A tryptophan on a loop near the C-terminus was the landmark of this site, beside helices bearing both hydrophobic and charged side chains. The target was tRNA 2-thiouridine synthesizing protein A from Micrococcales, and the design was an 81-residue helical minibinder. Every structure and effect described here was computed, not measured.

Target: MTVHIDGGDLGCARLLVLLRDRARELAPGTVVHLTTSDPVAPVDLPAWCRLTGHRYLGPVPDGPPPATYAVEVVAGARATDPERPWHLAAGGAADG

Starting binder: SELKEMELNLDRYRFILKEIKSFAKNGILSKEEKKLHKKYLKIVTKILRKLAKKMKKNKKFMKRVKKIMKLIKEVAKLLNQ

A model of the two together, with the target as the first chain:
């Protein structure tokens, strides 16, 4: 039910590409724990979730350092462009 | 490349700042959300200043930086109302 992504030192753009790719493979309701050193993740992740339709659950207090955040996979969420994580994918990404 | 990653971060900042601007204009931010977004403005300003020093001779990049700095000032005004 819980899946971990270690973002390590990856910049936010690369982390969100990993999240996008992983979320496509996961069942709705799966909670993804993202660990990252990015100091602005608590603003970035909720915004990305609003863009895509996934659900931001907030920080995981006892998660791996330096900080871990939880996102729930939502059915029918929208895919982002693989090269531009702050843009929705063009064309044919299915609803649902 | 390092330049490509910096440009993706400019996309990130522009997107998030436009969203914060919309929330601030509509008056729907909680006290906690205002505090978080003010911290975001501070962090991004610091990053953009470092990028501007590094990229000062790249006119196209600096044009984007200046637009985002203007947007930060607009958002700061709205958050401090």
């Amino acid at each position: 039910m819980t899946v971990h992504i270690d973002g390590g030192d990856l910049g936010c753009a690369r982390l969100l590409v990993l999240l996008r790719d992983r979320a496509r493979e996961l069942a709705p309701g799966t909670v993804v724990h993202l660990t990252t050193s990015d100091p602005v993740a608590p603003v970035d992740l909720p915004a990305w979730c609003r863009l895509t339709g996934h659900r931001y659950l907030g920080p995981v207090p006892d998660g791996p350092p330096p900080a871990t955040y939880a996102v729930e996979v939502v059915a029918g969420a929208r895919a982002t462009d693989p090269e531009r994580p702050w843009h929705l994918a063009a064309g044919g990404a299915a609803d649902g | 490349s390092e330049l490509k990653e910096m440009e993706l971060n400019l996309d990130r900042y522009r997107f998030i700042l436009k969203e914060i601007k919309s929330f601030a204009k509509n008056g729907i931010l909680s006290k906690e959300e205002k505090k978080l977004h003010k911290k975001y403005l501070k962090i991004v300003t610091k990053i953009l200043r470092k990028l501007a020093k590094k990229m000062k001779k790249n006119k196209k990049f600096m044009k984007r930086v200046k637009k985002i700095m203007k947007l930060i000032k607009e958002v700061a005004k709205l958050l401090n109302q």

Each step was made from, and compared with, the best design so far, called the baseline. Target residues are labelled as such; all others belong to the binder.

## Step 1: E19D

E19D scored above the starting design and became the baseline. Like the glutamate, Asp19 on helix 1 lay against target Ala47 and formed a salt bridge with target Arg50. Leu8 and Arg12 lost some packing, so the contacts did not explain the gain, though the shorter acid may have suited the spacing.

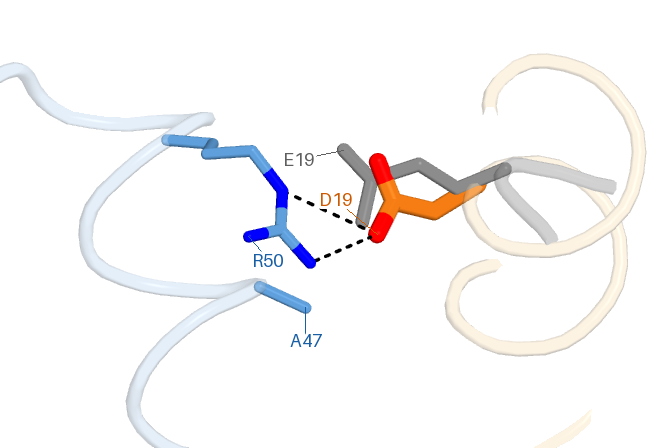
E19D beside target Ala47 and Arg50, with the old side chain gray, the new one orange and target residues blue. Only one of the repeated predictions is pictured each time, with dashes for its possible hydrogen bonds; the text counts only contacts that most of the models share.

## Step 2: F15L

With F15L, the design was expected to be a weaker binder. Phe15 had rested against target Ala47, Leu51 and Trp86, and the leucine variant could not be placed reliably. This hydrophobic patch probably needed the broader aromatic ring.

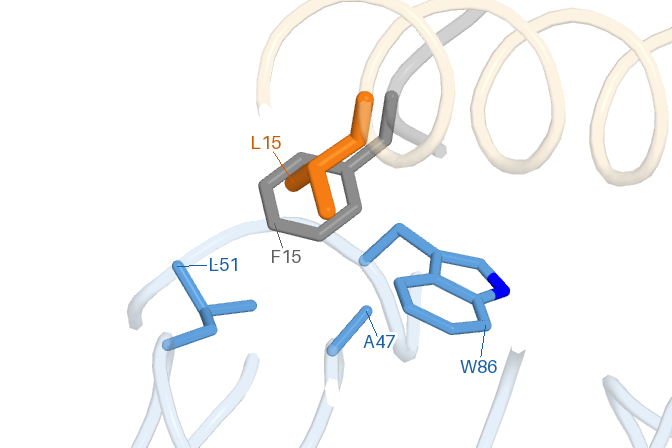
F15L with target Ala47, Leu51 and Trp86.

## Step 3: D11M

D11M made binding less likely, by the model. Asp11 had leaned on target His87, which methionine only grazed, and Leu8 lost target Arg84. A small polar residue may have fitted better beside this loop.

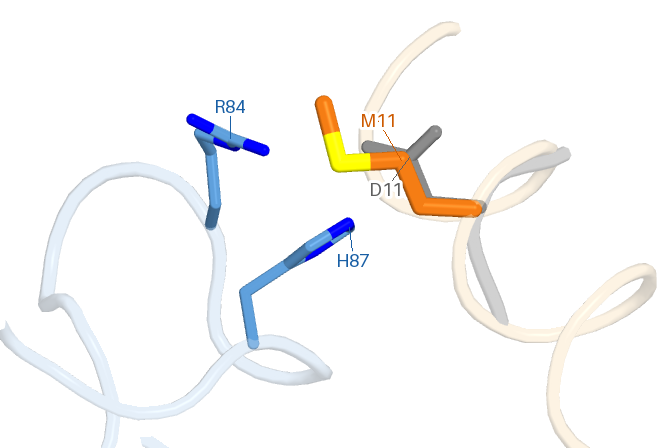
D11M near target Arg84 and His87.

## Step 4: L8H+F15M+Y40L

L8H+F15M+Y40L scored far below the baseline. The original residues had touched target Arg84, the patch around target Trp86, and target Val40 and Val43, respectively. No dependable pose remained, plausibly because two aromatic rings went at once, though no single change could be blamed.

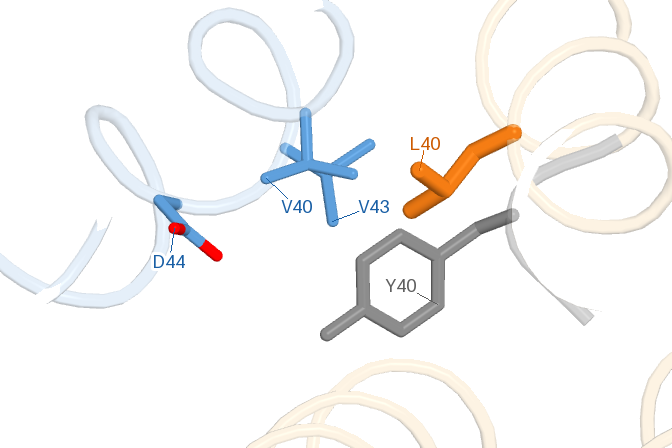
Y40L with target Val40, Val43 and Asp44.

## Step 5: E5K+L8D+D19E+Y40I

A weaker binder was expected from E5K+L8D+D19E+Y40I, and its placement was uncertain. Glu5 had paired with target Arg14, which lysine might repel. The set also put a charge at position 8, undid step 1 and took the ring from the target's two valines, so the cause was unresolved.

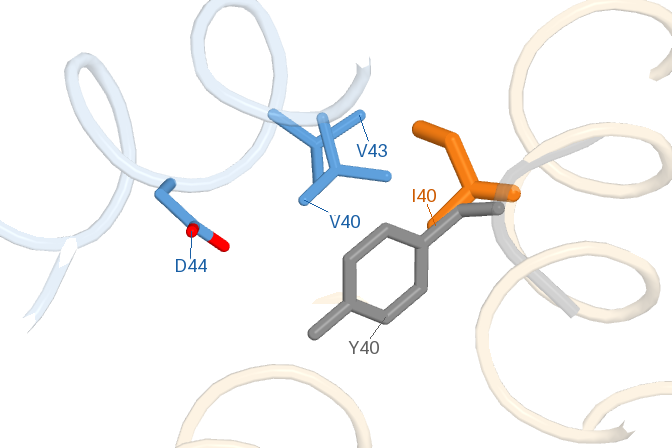
Y40I overlaid on the earlier pose, near target Val40, Val43 and Asp44.

## Step 6: D11I+R12E+D19N

By the model, D11I+R12E+D19N was far less likely to bind, and no clear pose emerged. Arg12 had formed salt bridges with target Asp38 and Asp44, and Asp19 with target Arg50. Reversing one charge and removing the other may have hurt, as may replacing Asp11 beside target His87.

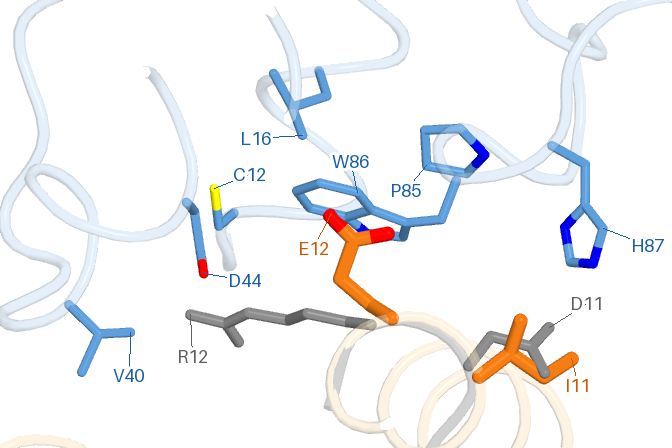
R12E and D11I overlaid on the earlier pose, near target Asp44, Trp86 and His87.

## Step 7: L8M

L8M scored about level with the baseline and was not kept. The flexible methionine touched target Pro85 instead of Arg84, apparently an even trade along the same loop.

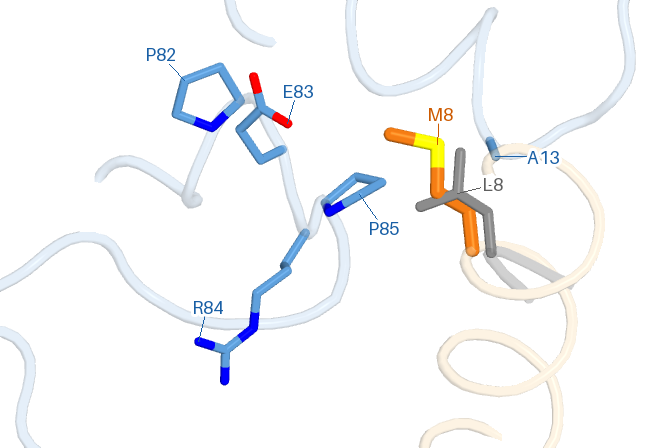
L8M with target Ala13, Arg84 and Pro85.

## Step 8: D19E+I28L+M55Q+R64K

D19E+I28L+M55Q+R64K scored below the baseline. Glu19 still reached target Ala47 and Arg50, but Leu8 lost target Arg84 and Ile16 lost target Asp44. The other changed positions had no lasting contact with the target. Step 1 made the longer acid a reasonable suspect, although it was not isolated here.

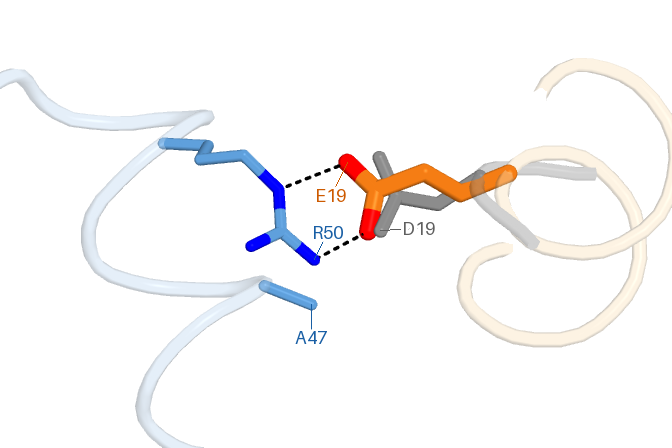
D19E beside target Ala47 and Arg50.

## Step 9: H37M

H37M was expected to give a weaker binder. His37 on helix 2 had sat against target Val43, whereas methionine found no consistent partner. New helix 1 contacts with target Cys12 and Ala13 apparently did not compensate.

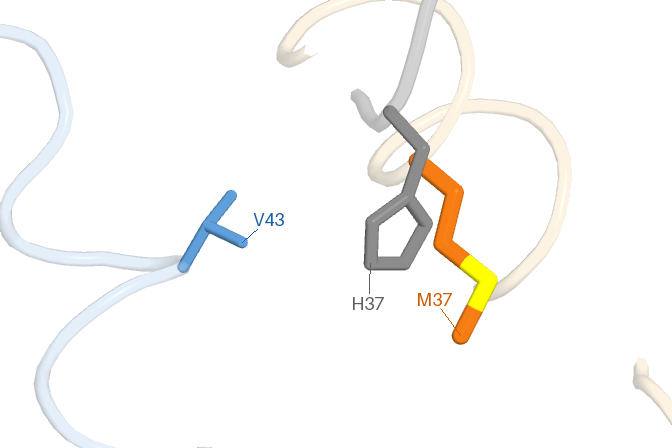
H37M near target Val43.

## Step 10: L8F

After L8F, binding was about as likely as before, by the model, so Leu8 stayed. The ring reached target Ala13 and Pro85 in place of Arg84. As in step 7, a different hydrophobic residue shifted the contacts without a clear benefit.

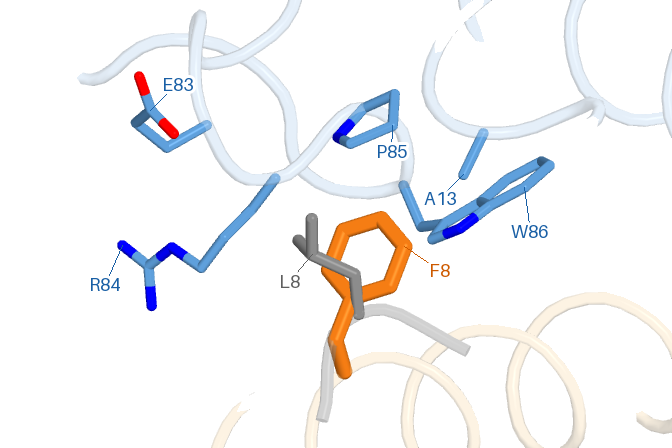
L8F with target Ala13, Arg84 and Pro85.

## Step 11: E5W

E5W scored much the same as the baseline and was set aside. Tryptophan lay against target Arg14 where glutamate had made a salt bridge, and Ile43 picked up target Pro39. The packing may have roughly offset the lost charge pair.

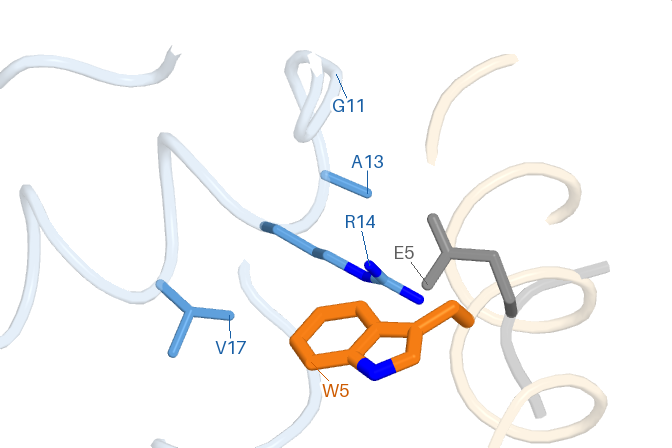
E5W near target Ala13, Arg14 and Val17.

## Step 12: L8M+R12W+I16T

L8M+R12W+I16T scored far above the baseline, and all three changes were carried forward. Position 12 gave up its salt bridges, but Trp12 hydrogen-bonded to target Asp44 and spread across target Cys12, Leu16, Ala47, Trp48, Pro85 and Trp86. That largely nonpolar surface probably suited an indole better than a charged group.

Met8 met target Ala13, Arg14 and Trp86, while Thr16 only brushed target Val43 and Asp44, losing isoleucine's contact with target Trp86. Asp11 now touched that tryptophan, and Asn9 gained target Cys12 and a hydrogen bond to the backbone of target Ala13. L8M alone had been neutral, but the credit within this set could not be divided.

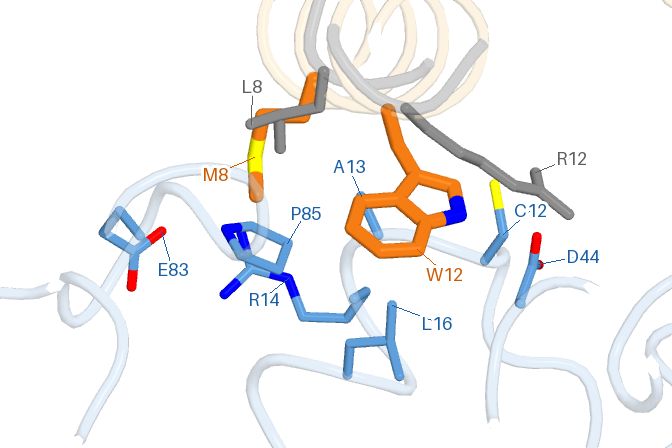
R12W and L8M among target Cys12, Ala13, Arg14, Leu16, Asp44 and Pro85.

## Step 13: N9V+F15R+L36V

A far weaker binder was expected from N9V+F15R+L36V, which had no trustworthy pose. Valine could not make Asn9's side-chain hydrogen bond, arginine brought charge to where Phe15 had met target Leu51 and Trp86, and Val36 had less reach toward target Val43. Any of these could have contributed.

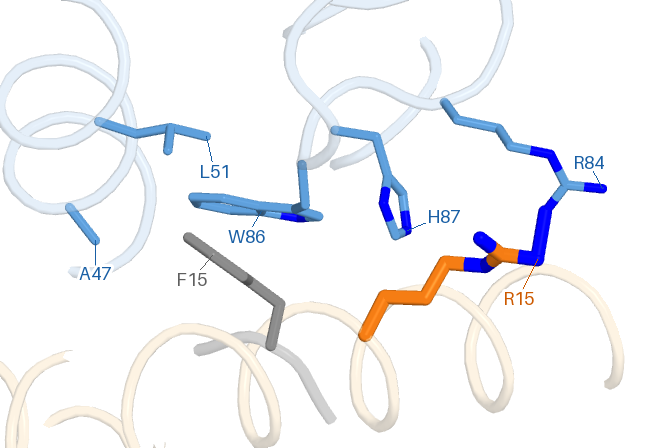
F15R with target Ala47, Leu51 and Trp86.

## Step 14: H37N

H37N left the design far less likely to bind, by the model. Asparagine only skimmed target Val43, where histidine had rested. Met8 lost target Arg14, while Glu5 gained packing there and Leu36 reached target Pro42. These modest shifts did not explain so large a drop.

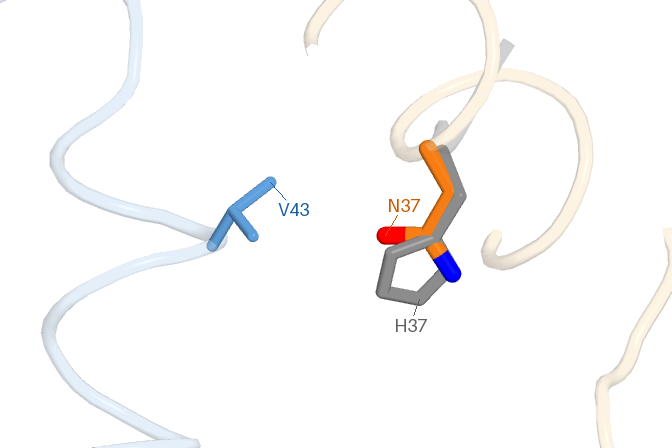
H37N near target Val43.

## Step 15: N9E+K18M+F23L+M55R

N9E+K18M+F23L+M55R scored far below the baseline. Glu9 lacked the hydrogen bond to target Ala13, and Trp12 lost target Ala47, Trp48 and Pro85, although Asp11 gained hydrogen bonds to target Trp86 and His87. Leu23 still touched target Arg50, and positions 18 and 55 stayed off the interface. That pointed toward N9E without proving it.

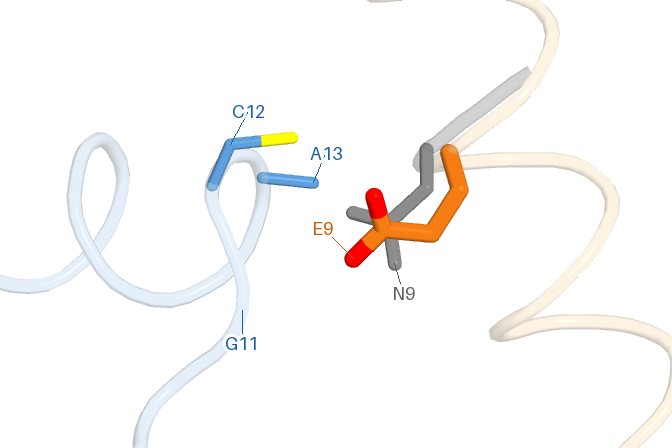
N9E beside target Gly11, Cys12 and Ala13.

## Step 16: W12V+F23L+H37N+E74K

W12V+F23L+H37N+E74K was expected to be a stronger binder and became the baseline. Val12 covered a smaller patch, target Cys12, Ala13, Leu16 and Trp86, with no hydrogen bond. Phe15 now reached target Trp48 and Thr16 settled against target Val43, suggesting that neighbours took up some of the indole's role.

Leu23 stayed on target Arg50, and Lys74 on helix 3 had no regular target partner. Asn37 again hardly met target Val43. Since H37N alone had been very costly, its effect either depended on its surroundings or was outweighed.

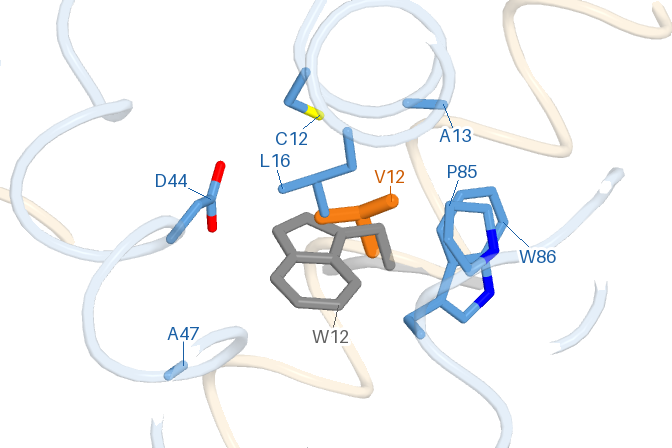
W12V among target Cys12, Ala13, Leu16 and Trp86.

## Step 17: E5R+F15P+Y40E

Binding was far less likely with E5R+F15P+Y40E, by the model, and the pose was unresolved. Each change had a plausible cost: Arg5 could repel target Arg14, Pro15 removed the ring and could bend helix 1, and Glu40 put a charge where tyrosine had covered target Val40 and Val43.

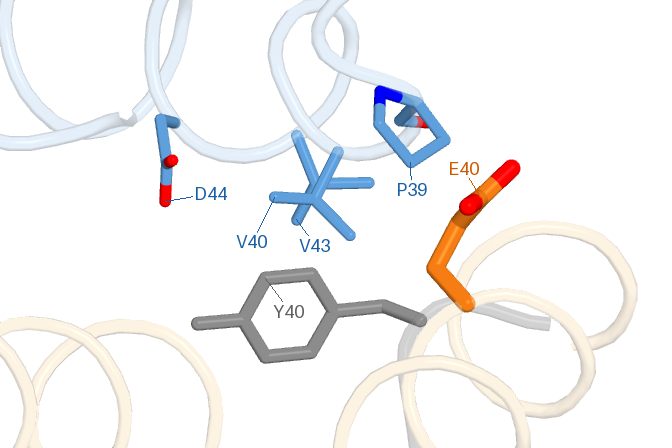
Y40E overlaid on the earlier pose, near target Val40, Val43 and Asp44.

## Step 18: I43V

I43V scored on a par with the baseline and was not adopted. Both side chains reached target Pro39 and Val40 from helix 2, so isoleucine's extra carbon seemed dispensable.

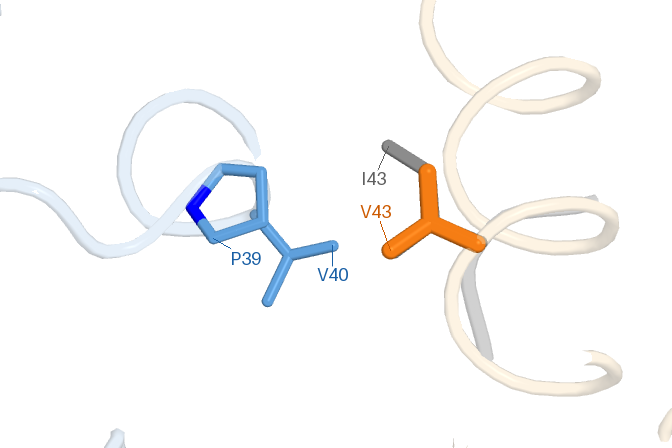
I43V beside target Pro39 and Val40.

## Step 19: M8Q+F15M+T16M+Y40Q

M8Q+F15M+T16M+Y40Q scored far below the baseline and could not be positioned with confidence. It removed the rings at 15 and 40, as step 4 had. It also made position 8 polar beside target Ala13 and Trp86 and took away the Thr16 hydroxyl, where a hydrogen bond to target Asp44 had formed. The individual costs were unknown.

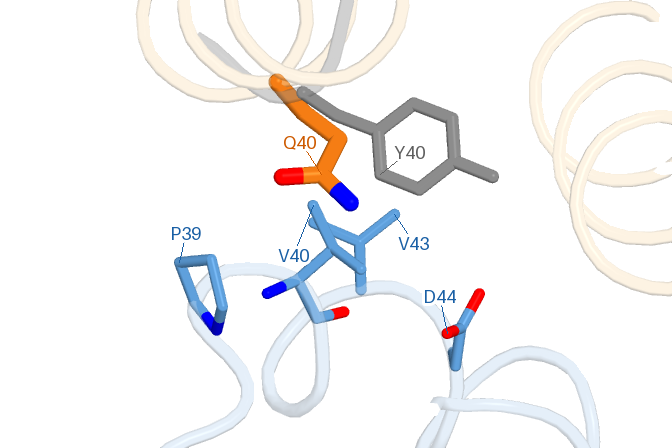
Y40Q overlaid on the earlier pose, near target Val40, Val43 and Asp44.

## What this target wanted

The best design came from step 16 and scored far above the start, differing from it by L8M+R12V+I16T+E19D+F23L+H37N+E74K.

Final binder: SELKEMEMNLDVYRFTLKDIKSLAKNGILSKEEKKLNKKYLKIVTKILRKLAKKMKKNKKFMKRVKKIMKLIKKVAKLLNQ

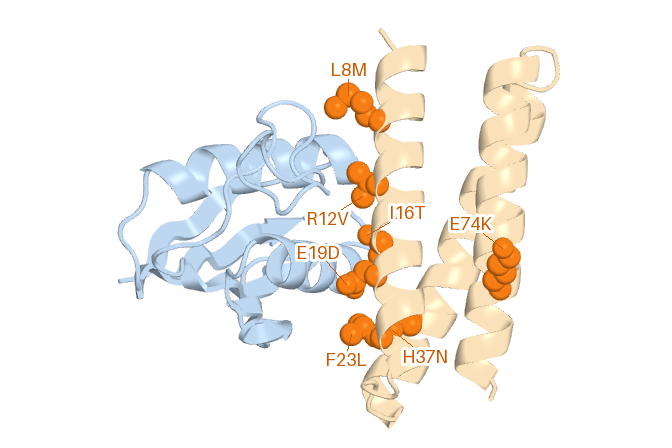
The final complex, with the target pale blue, the binder pale orange and side chains that differ from the start as orange spheres.

The predictions favored a hydrophobic face on helix 1 around target Trp86. Phe15 also covered target Ala47, Trp48 and Leu51, and even leucine fell short there. The best designs had tryptophan or valine at 12, together with Met8 and Thr16. Short polar residues flanked this core: Asn9 for the backbone of target Ala13, Asp11 beside the target's tryptophan loop, Thr16 for target Asp44, and aspartate rather than glutamate at 19 for target Arg50.

On helix 2, the favored designs laid Leu36, Tyr40 and Ile43 over target Pro39, Val40, Pro42 and Val43. Positions 5, 8 and 43 tolerated the single hydrophobic changes tried. The predictions argued against replacing Phe15, putting methionine at 11, or changing His37 alone to methionine or asparagine. Every variant lacking Asn9 or Tyr40 also scored lower, though those were only ever changed in combination.